A binder at this site must suit a mixed surface, where nonpolar side chains lie among arginines and polar groups that are costly to strip of water. The target is DNA-directed RNA polymerase subunit beta from Nocardia, possibly a single domain of it, and the binder is a 76-residue miniprotein. All structures and rankings here come from prediction, not from measured binding.

Target sequence: MSVVNAALGRCHYYRTVCALPCHIDDAGRIAVVVGGSLRAVTVPEPLGQQMRETLSTRSLVGPIVWHRSRRYTFLTGYSPEAEDNSLYASVLLGTNSQIVPPLGTVALPSPGDTDTFRRWIHPARDGFRPSLTTVLDTLLECAR

Starting binder: SIIKKLKKAFKEVLKKVDDEDDKKEFTKMFNKFIKLIKKSGGKISLQDAYFELTNGEDFPDPAADLLYKVIYKVLQ

Q: What happens when the binder changes Gln47 to Ser and Asn55 to Thr in helix 3, and Phe59 to Glu in the following loop?

A: The starting design cannot be placed reliably on the target, so its contacts are unknown. This mutant scores below it and is just as hard to place.

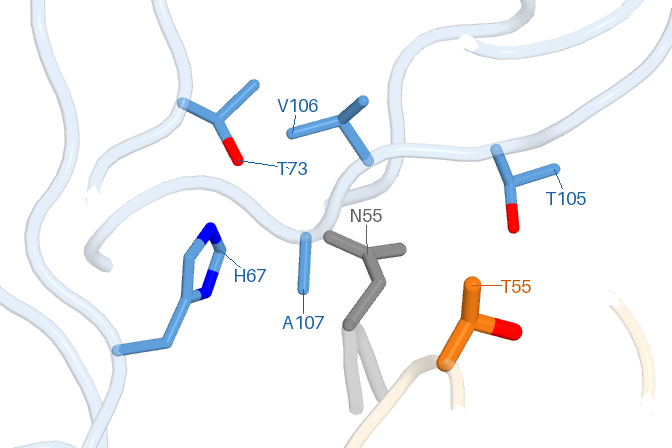
Asn55 to Thr, with the old side chain gray, the new one orange, and target residues including His67 and Val106 blue. Throughout, dashed lines are the polar contacts of just the one model drawn; the discussion ignores those that don't recur across predictions.

Q: What does Pro60 to Gln do in that loop?

A: Predicted affinity falls. Losing proline may loosen the loop, but there are no dependable contacts to consult.

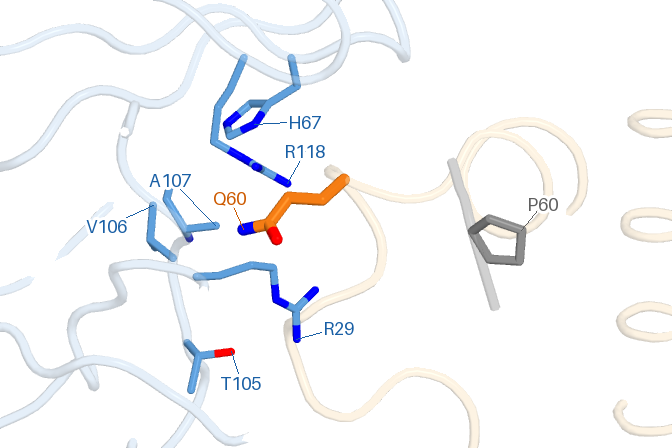
Pro60 to Gln near target Arg29 and Arg118, with the old binder overlaid on the new pose.

Q: How about Phe51 to Ile and Thr54 to Trp in helix 3, with Asp58 to Glu in the loop?

A: The mutant is predicted to bind worse than the start. Its placement stays uncertain, and no single change can be blamed.

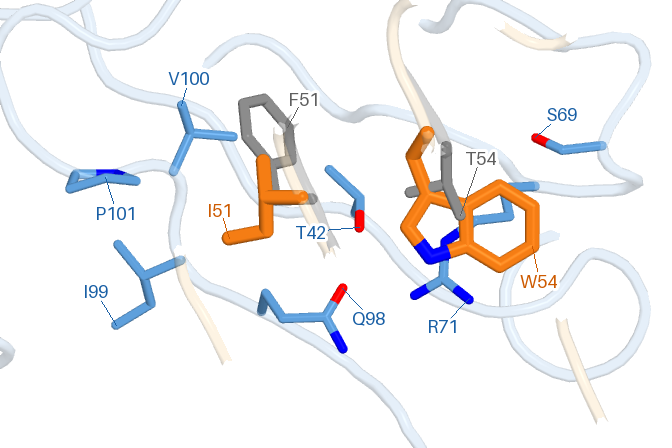
Phe51 to Ile and Thr54 to Trp, with target Ser69, Arg71 and Gln98.

Q: What follows from Asp58 to Val in the loop, plus Asp65 to Tyr and Tyr72 to Val in helix 4?

A: Predicted affinity is lower than for the start, with no trustworthy model to explain why.

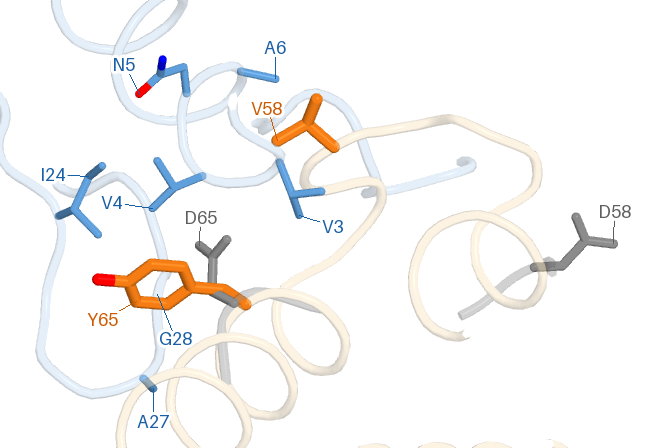
Asp58 to Val and Asp65 to Tyr near target Val3 and Ile24, with the old binder overlaid on the new pose.

Q: Does reversing a charge in helix 3, Asp48 to Lys, matter?

A: The mutant scores below the start, which remains the best design so far. Again no clear binding mode emerges.

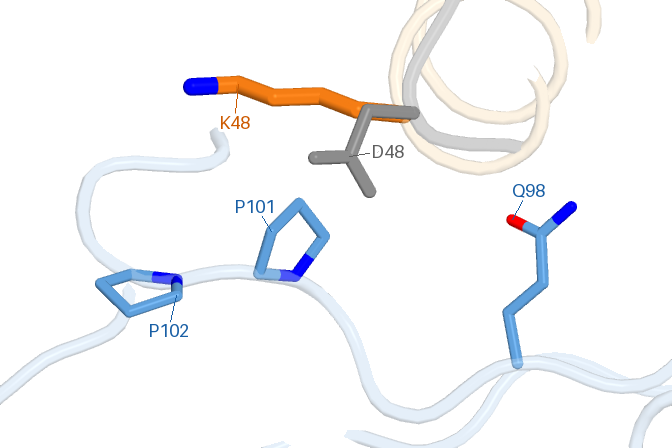
Asp48 to Lys, with target Gln98, Pro101 and Pro102.

Q: What happens with Phe51 to Leu and Asn55 to Leu in helix 3, and Phe59 to Thr in the loop?

A: Predicted affinity rises sharply, and all three changes are carried forward. The binder now has a defined position. Its Leu51 rests against target Gln98, while Leu55 meets target Thr42 and His67. Backbone hydrogen bonds join Leu55 to target Ala107 and Thr59 to target Ser69. Leucine at 55 plausibly supplies a nonpolar anchor, although this mutant alone cannot divide the credit.

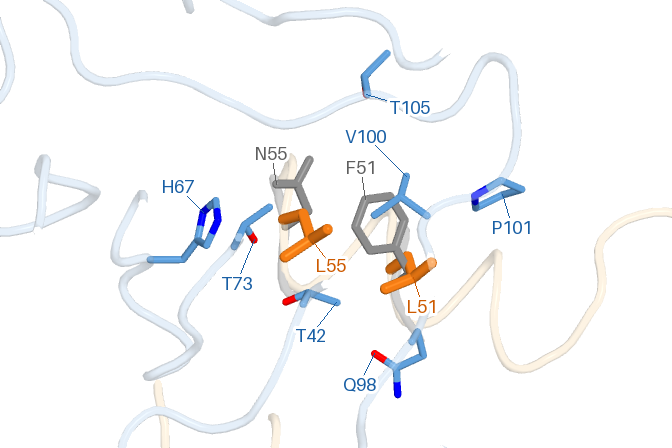
Asn55 to Leu and Phe51 to Leu, with target Thr42, His67 and Gln98.

Q: What about Tyr50 to Gln in helix 3, Pro60 to Gln in the loop and Tyr72 to Leu in helix 4?

A: The old residues touch target Asn96, Arg68 and Leu93, respectively. The mutant is predicted to bind worse than the best design so far. Gln50 hydrogen-bonds to target Asn96 and Gln98 but lacks the ring's packing, and the other two keep their partners. Backbone bonds to target Ala107 and Arg68 disappear, which may contribute.

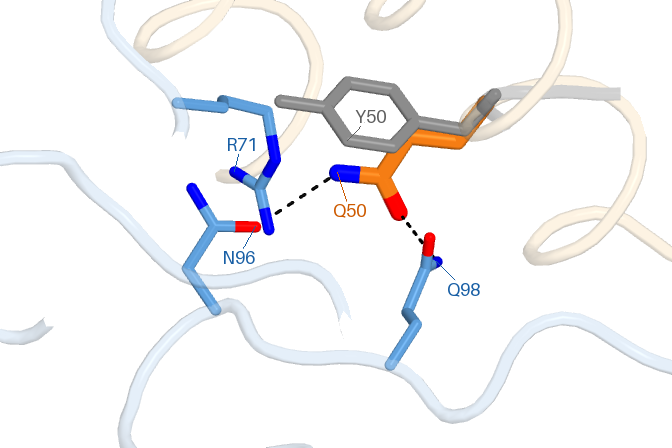
Tyr50 to Gln, with target Arg71, Asn96 and Gln98.

Q: What does Leu55 to Ser do by itself?

A: Leu55 lies against target Thr42 and His67 and bonds to the backbone of Ala107. Predicted affinity falls steeply, and the binder loses its defined position. Serine can offer the same backbone bond, so the missing nonpolar bulk is the likely cause.

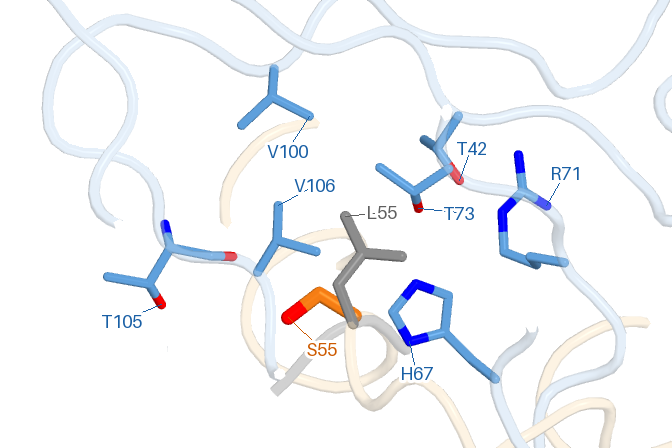
Leu55 to Ser, overlaid on the earlier pose beside target Thr42, His67 and Val106.

Q: How do Thr54 to His and Pro60 to Trp fare together?

A: Thr54 touches target Ser69 and Arg71, and Pro60 leans on target Arg68. The mutant scores far below the best design so far and cannot be placed reliably. Either larger ring might crowd this stretch of the target.

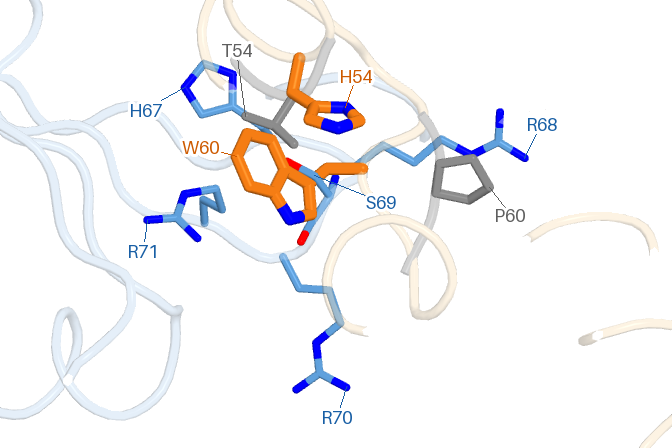
Thr54 to His and Pro60 to Trp, overlaid on the earlier pose beside target Arg68, Ser69 and Arg71.

Q: What if Thr59 to Phe restores the original loop residue?

A: Thr59 meets target Ser69 backbone to backbone. Predicted affinity is lower. That bond survives, while binder Tyr50 loses its packing against target Asn96. The contacts at 59 do not explain the result, so the effect may be indirect.

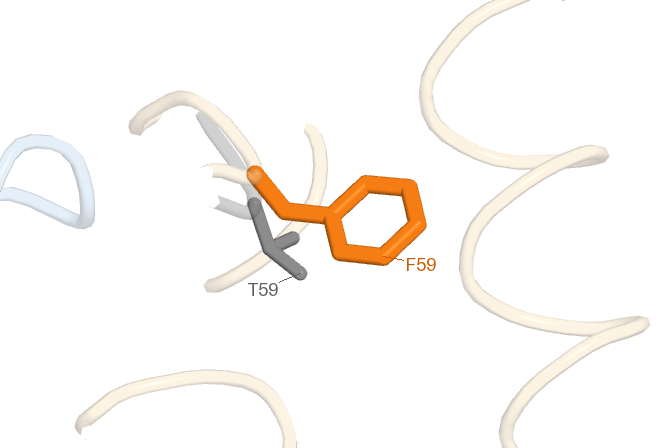
Thr59 to Phe, with no target residue near enough to draw.

Q: What comes of Leu55 to Ser with the loop changes Glu57 to Trp and Pro60 to Tyr?

A: Leu55 contacts target Thr42 and His67, Glu57 grazes Arg29, and Pro60 touches Arg68. The mutant is predicted to bind much worse, with no settled binding mode. Serine at 55 is very costly alone, so the aromatic changes cannot be judged.

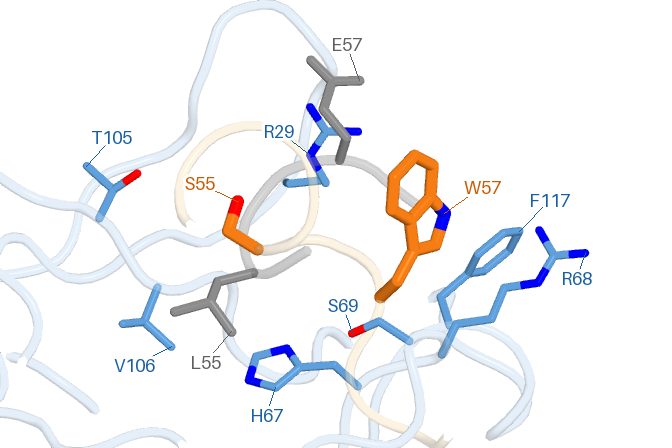
Leu55 to Ser and Glu57 to Trp, overlaid on the earlier pose beside target Arg29 and His67.

Q: What does Asp61 to Gly do at the start of helix 4?

A: Asp61 lies against target Arg70 and shares a backbone hydrogen bond with Arg68. Predicted affinity is much higher, and the change is kept. Gly61 preserves the bond, and binder Pro62 now meets Arg70. Removing the side chain may let the backbone fit the target's loop more comfortably, outweighing any attraction between aspartate and arginine.

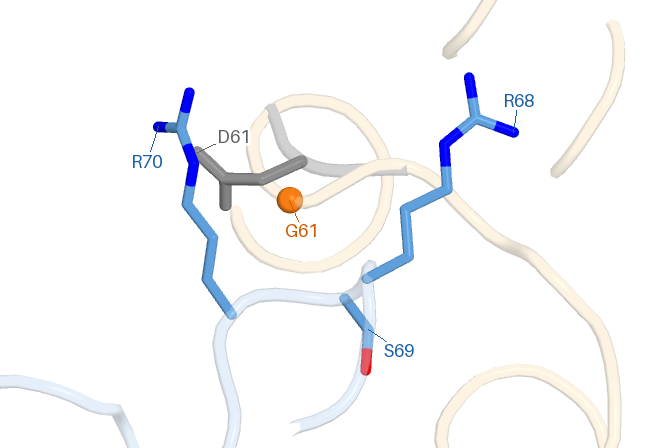
Asp61 to Gly, with target Arg68, Ser69 and Arg70.

Q: And Gly56 to Asp, at the end of helix 3?

A: The backbone of Gly56 hydrogen-bonds to target Arg29. The mutant scores below the best design so far. Asp56 keeps that bond and adds one to target Thr105, and binder Asp65 gains a salt bridge to target Arg70. However, Leu55 loses its backbone bond to target Ala107, suggesting that a side chain at 56 disturbs the neighbouring fit.

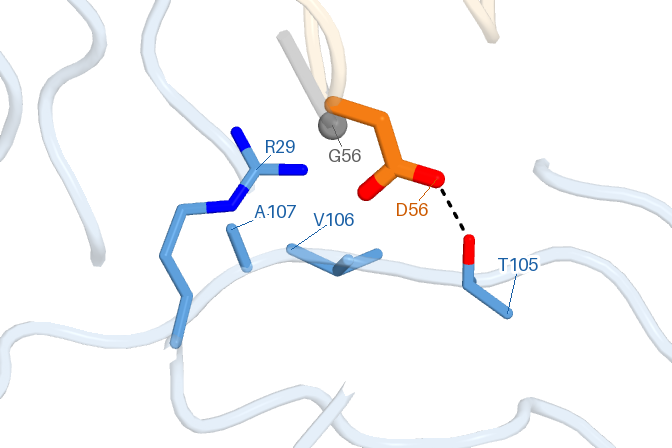
Gly56 to Asp, with target Arg29, Thr105 and Ala107.

Q: What is the effect of Leu55 to Asn, Gly56 to Asn and Tyr72 to Lys?

A: Leu55 now touches target Val106 as well as Thr42 and His67, Gly56 bonds to Arg29, and Tyr72 rests on Leu93. Predicted affinity falls. Asn55 hydrogen-bonds to target Thr42 and Thr73, and Asn56 to Thr105 and Ala107, but position 55 loses Val106 and Lys72 finds no lasting partner. The new bonds probably do not repay the lost packing and the cost of burying polar groups.

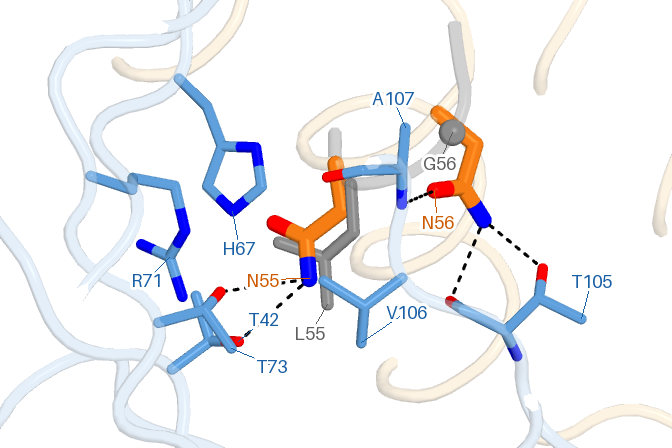
Leu55 to Asn and Gly56 to Asn, with target Thr42, Thr73 and Thr105.

Q: How about Leu55 to Trp, Gly56 to Gln and Glu57 to Tyr?

A: Leu55 sits among target Thr42, His67 and Val106, and the other two reach Arg29. Predicted affinity is far lower, and the placement becomes uncertain. Added bulk may overfill the site, though the changes cannot be separated.

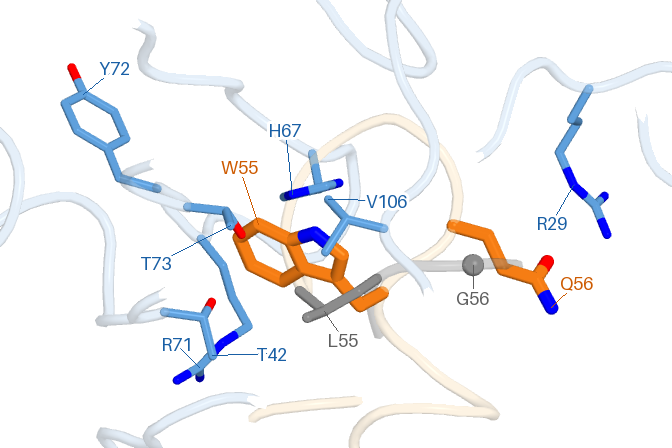
Leu55 to Trp and Gly56 to Gln, overlaid on the earlier pose beside target Arg29, Thr42 and His67.

Q: What if Leu55 to Asn is paired with Thr59 to Phe?

A: Leu55 occupies the same patch, and Thr59 bonds to the backbone of target Ser69. The mutant scores far below the best design so far and has no reliable position. The earlier mutant with Leu55 to Asn does hold a position, so the accompanying changes seem to affect the size of the loss.

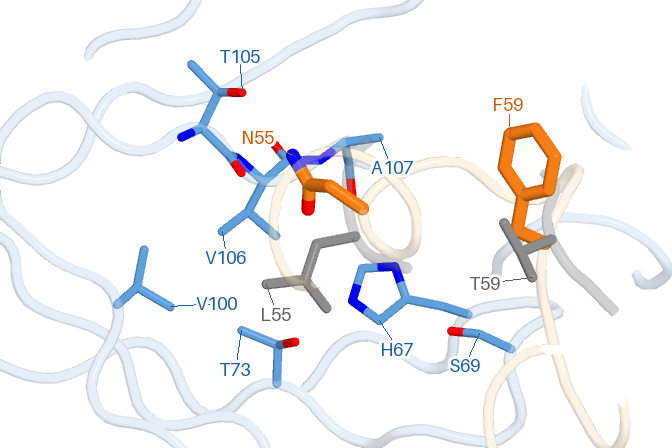
Leu55 to Asn and Thr59 to Phe, overlaid on the earlier pose beside target His67, Ser69 and Val106.

Q: What if Leu51 to Ala is paired with Thr59 to Phe?

A: Leu51 touches target Gln98, and Thr59 bonds to target Ser69. The mutant is predicted to bind better, and both changes are kept. Both contacts persist, while binder Gln47 gains a bond to the backbone of target Ser97 and packing against Gln98, and binder Asp48 reaches target Pro101. Alanine may let helix 3 settle closer. It is the likelier contributor, since Phe59 alone lowers predicted affinity in an earlier design, but it is never tested separately.

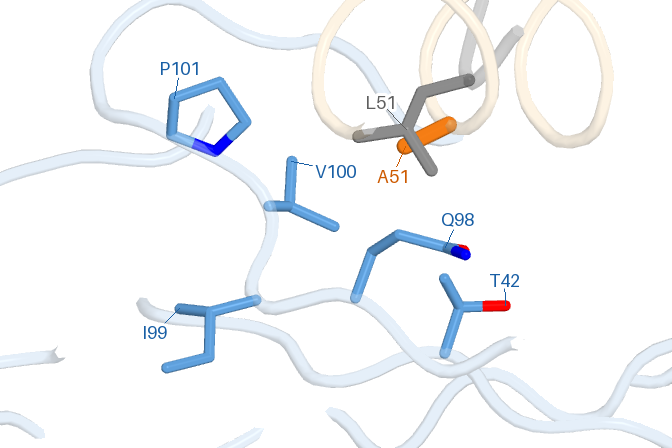
Leu51 to Ala, with target Gln98, Val100 and Pro101.

Q: What do Asp48 to Leu and Tyr50 to Asn do in helix 3?

A: Asp48 touches target Pro101, while Tyr50 lies against Asn96 and Gln98 and hydrogen-bonds to Asn96. Predicted affinity falls. Leu48 still meets Pro101, but Asn50 offers only a hydrogen bond to Gln98. Binder Gln47 trades its side-chain contacts for a backbone bond to Gln98. Losing the tyrosine ring is a plausible cause, though neither mutant at 50 isolates it.

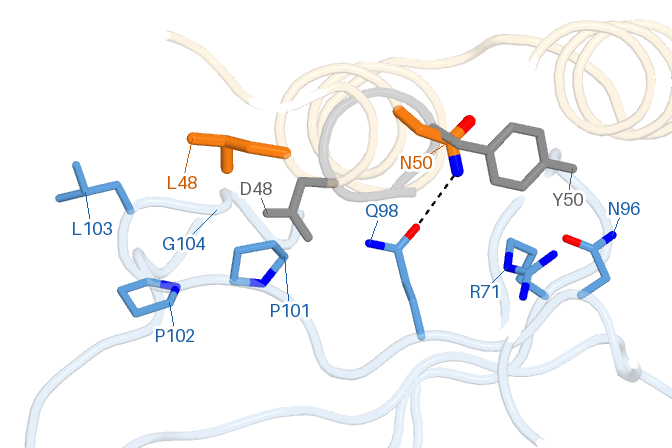
Asp48 to Leu and Tyr50 to Asn, with target Asn96, Gln98 and Pro101.

The best design overall differs from the start by Phe51 to Ala, Asn55 to Leu and Asp61 to Gly. Its predicted affinity is far higher, and its interface is modelled with confidence.

Final binder: SIIKKLKKAFKEVLKKVDDEDDKKEFTKMFNKFIKLIKKSGGKISLQDAYAELTLGEDFPGPAADLLYKVIYKVLQ

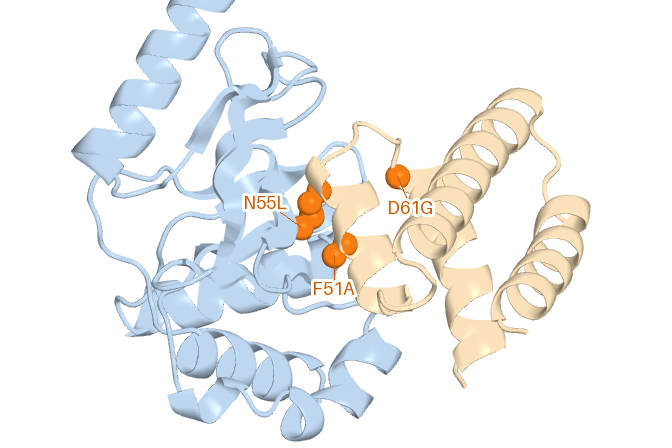
The final complex, with the target pale blue, the binder pale orange, and side chains that differ from the start as orange spheres.

The predictions favor a medium-sized nonpolar side chain at binder position 55, where leucine meets target Thr42, His67 and Val106. They favor small residues nearby: glycine at 56 and 61, and probably alanine at 51. Positions 59 and 61 hold target Ser69 and Arg68 through the backbone, and threonine scores above phenylalanine in the only isolated comparison at 59.

Around this core, binder Gln47 and Tyr50 engage target Asn96 to Gln98, Thr54 and Pro60 fit along target Arg68 to Arg71, and Tyr68, Tyr72 and Leu75 gather at target Leu93. The binder's acidic Asp58 pairs with target Arg29 and Arg118, and Asp65 with Arg70, although no mutant isolates these salt bridges. The predictions argue against polar residues at 55, large rings at 54, 55 or 60 in the combinations tried, and giving up nonpolar packing or backbone pairing for extra side-chain hydrogen bonds.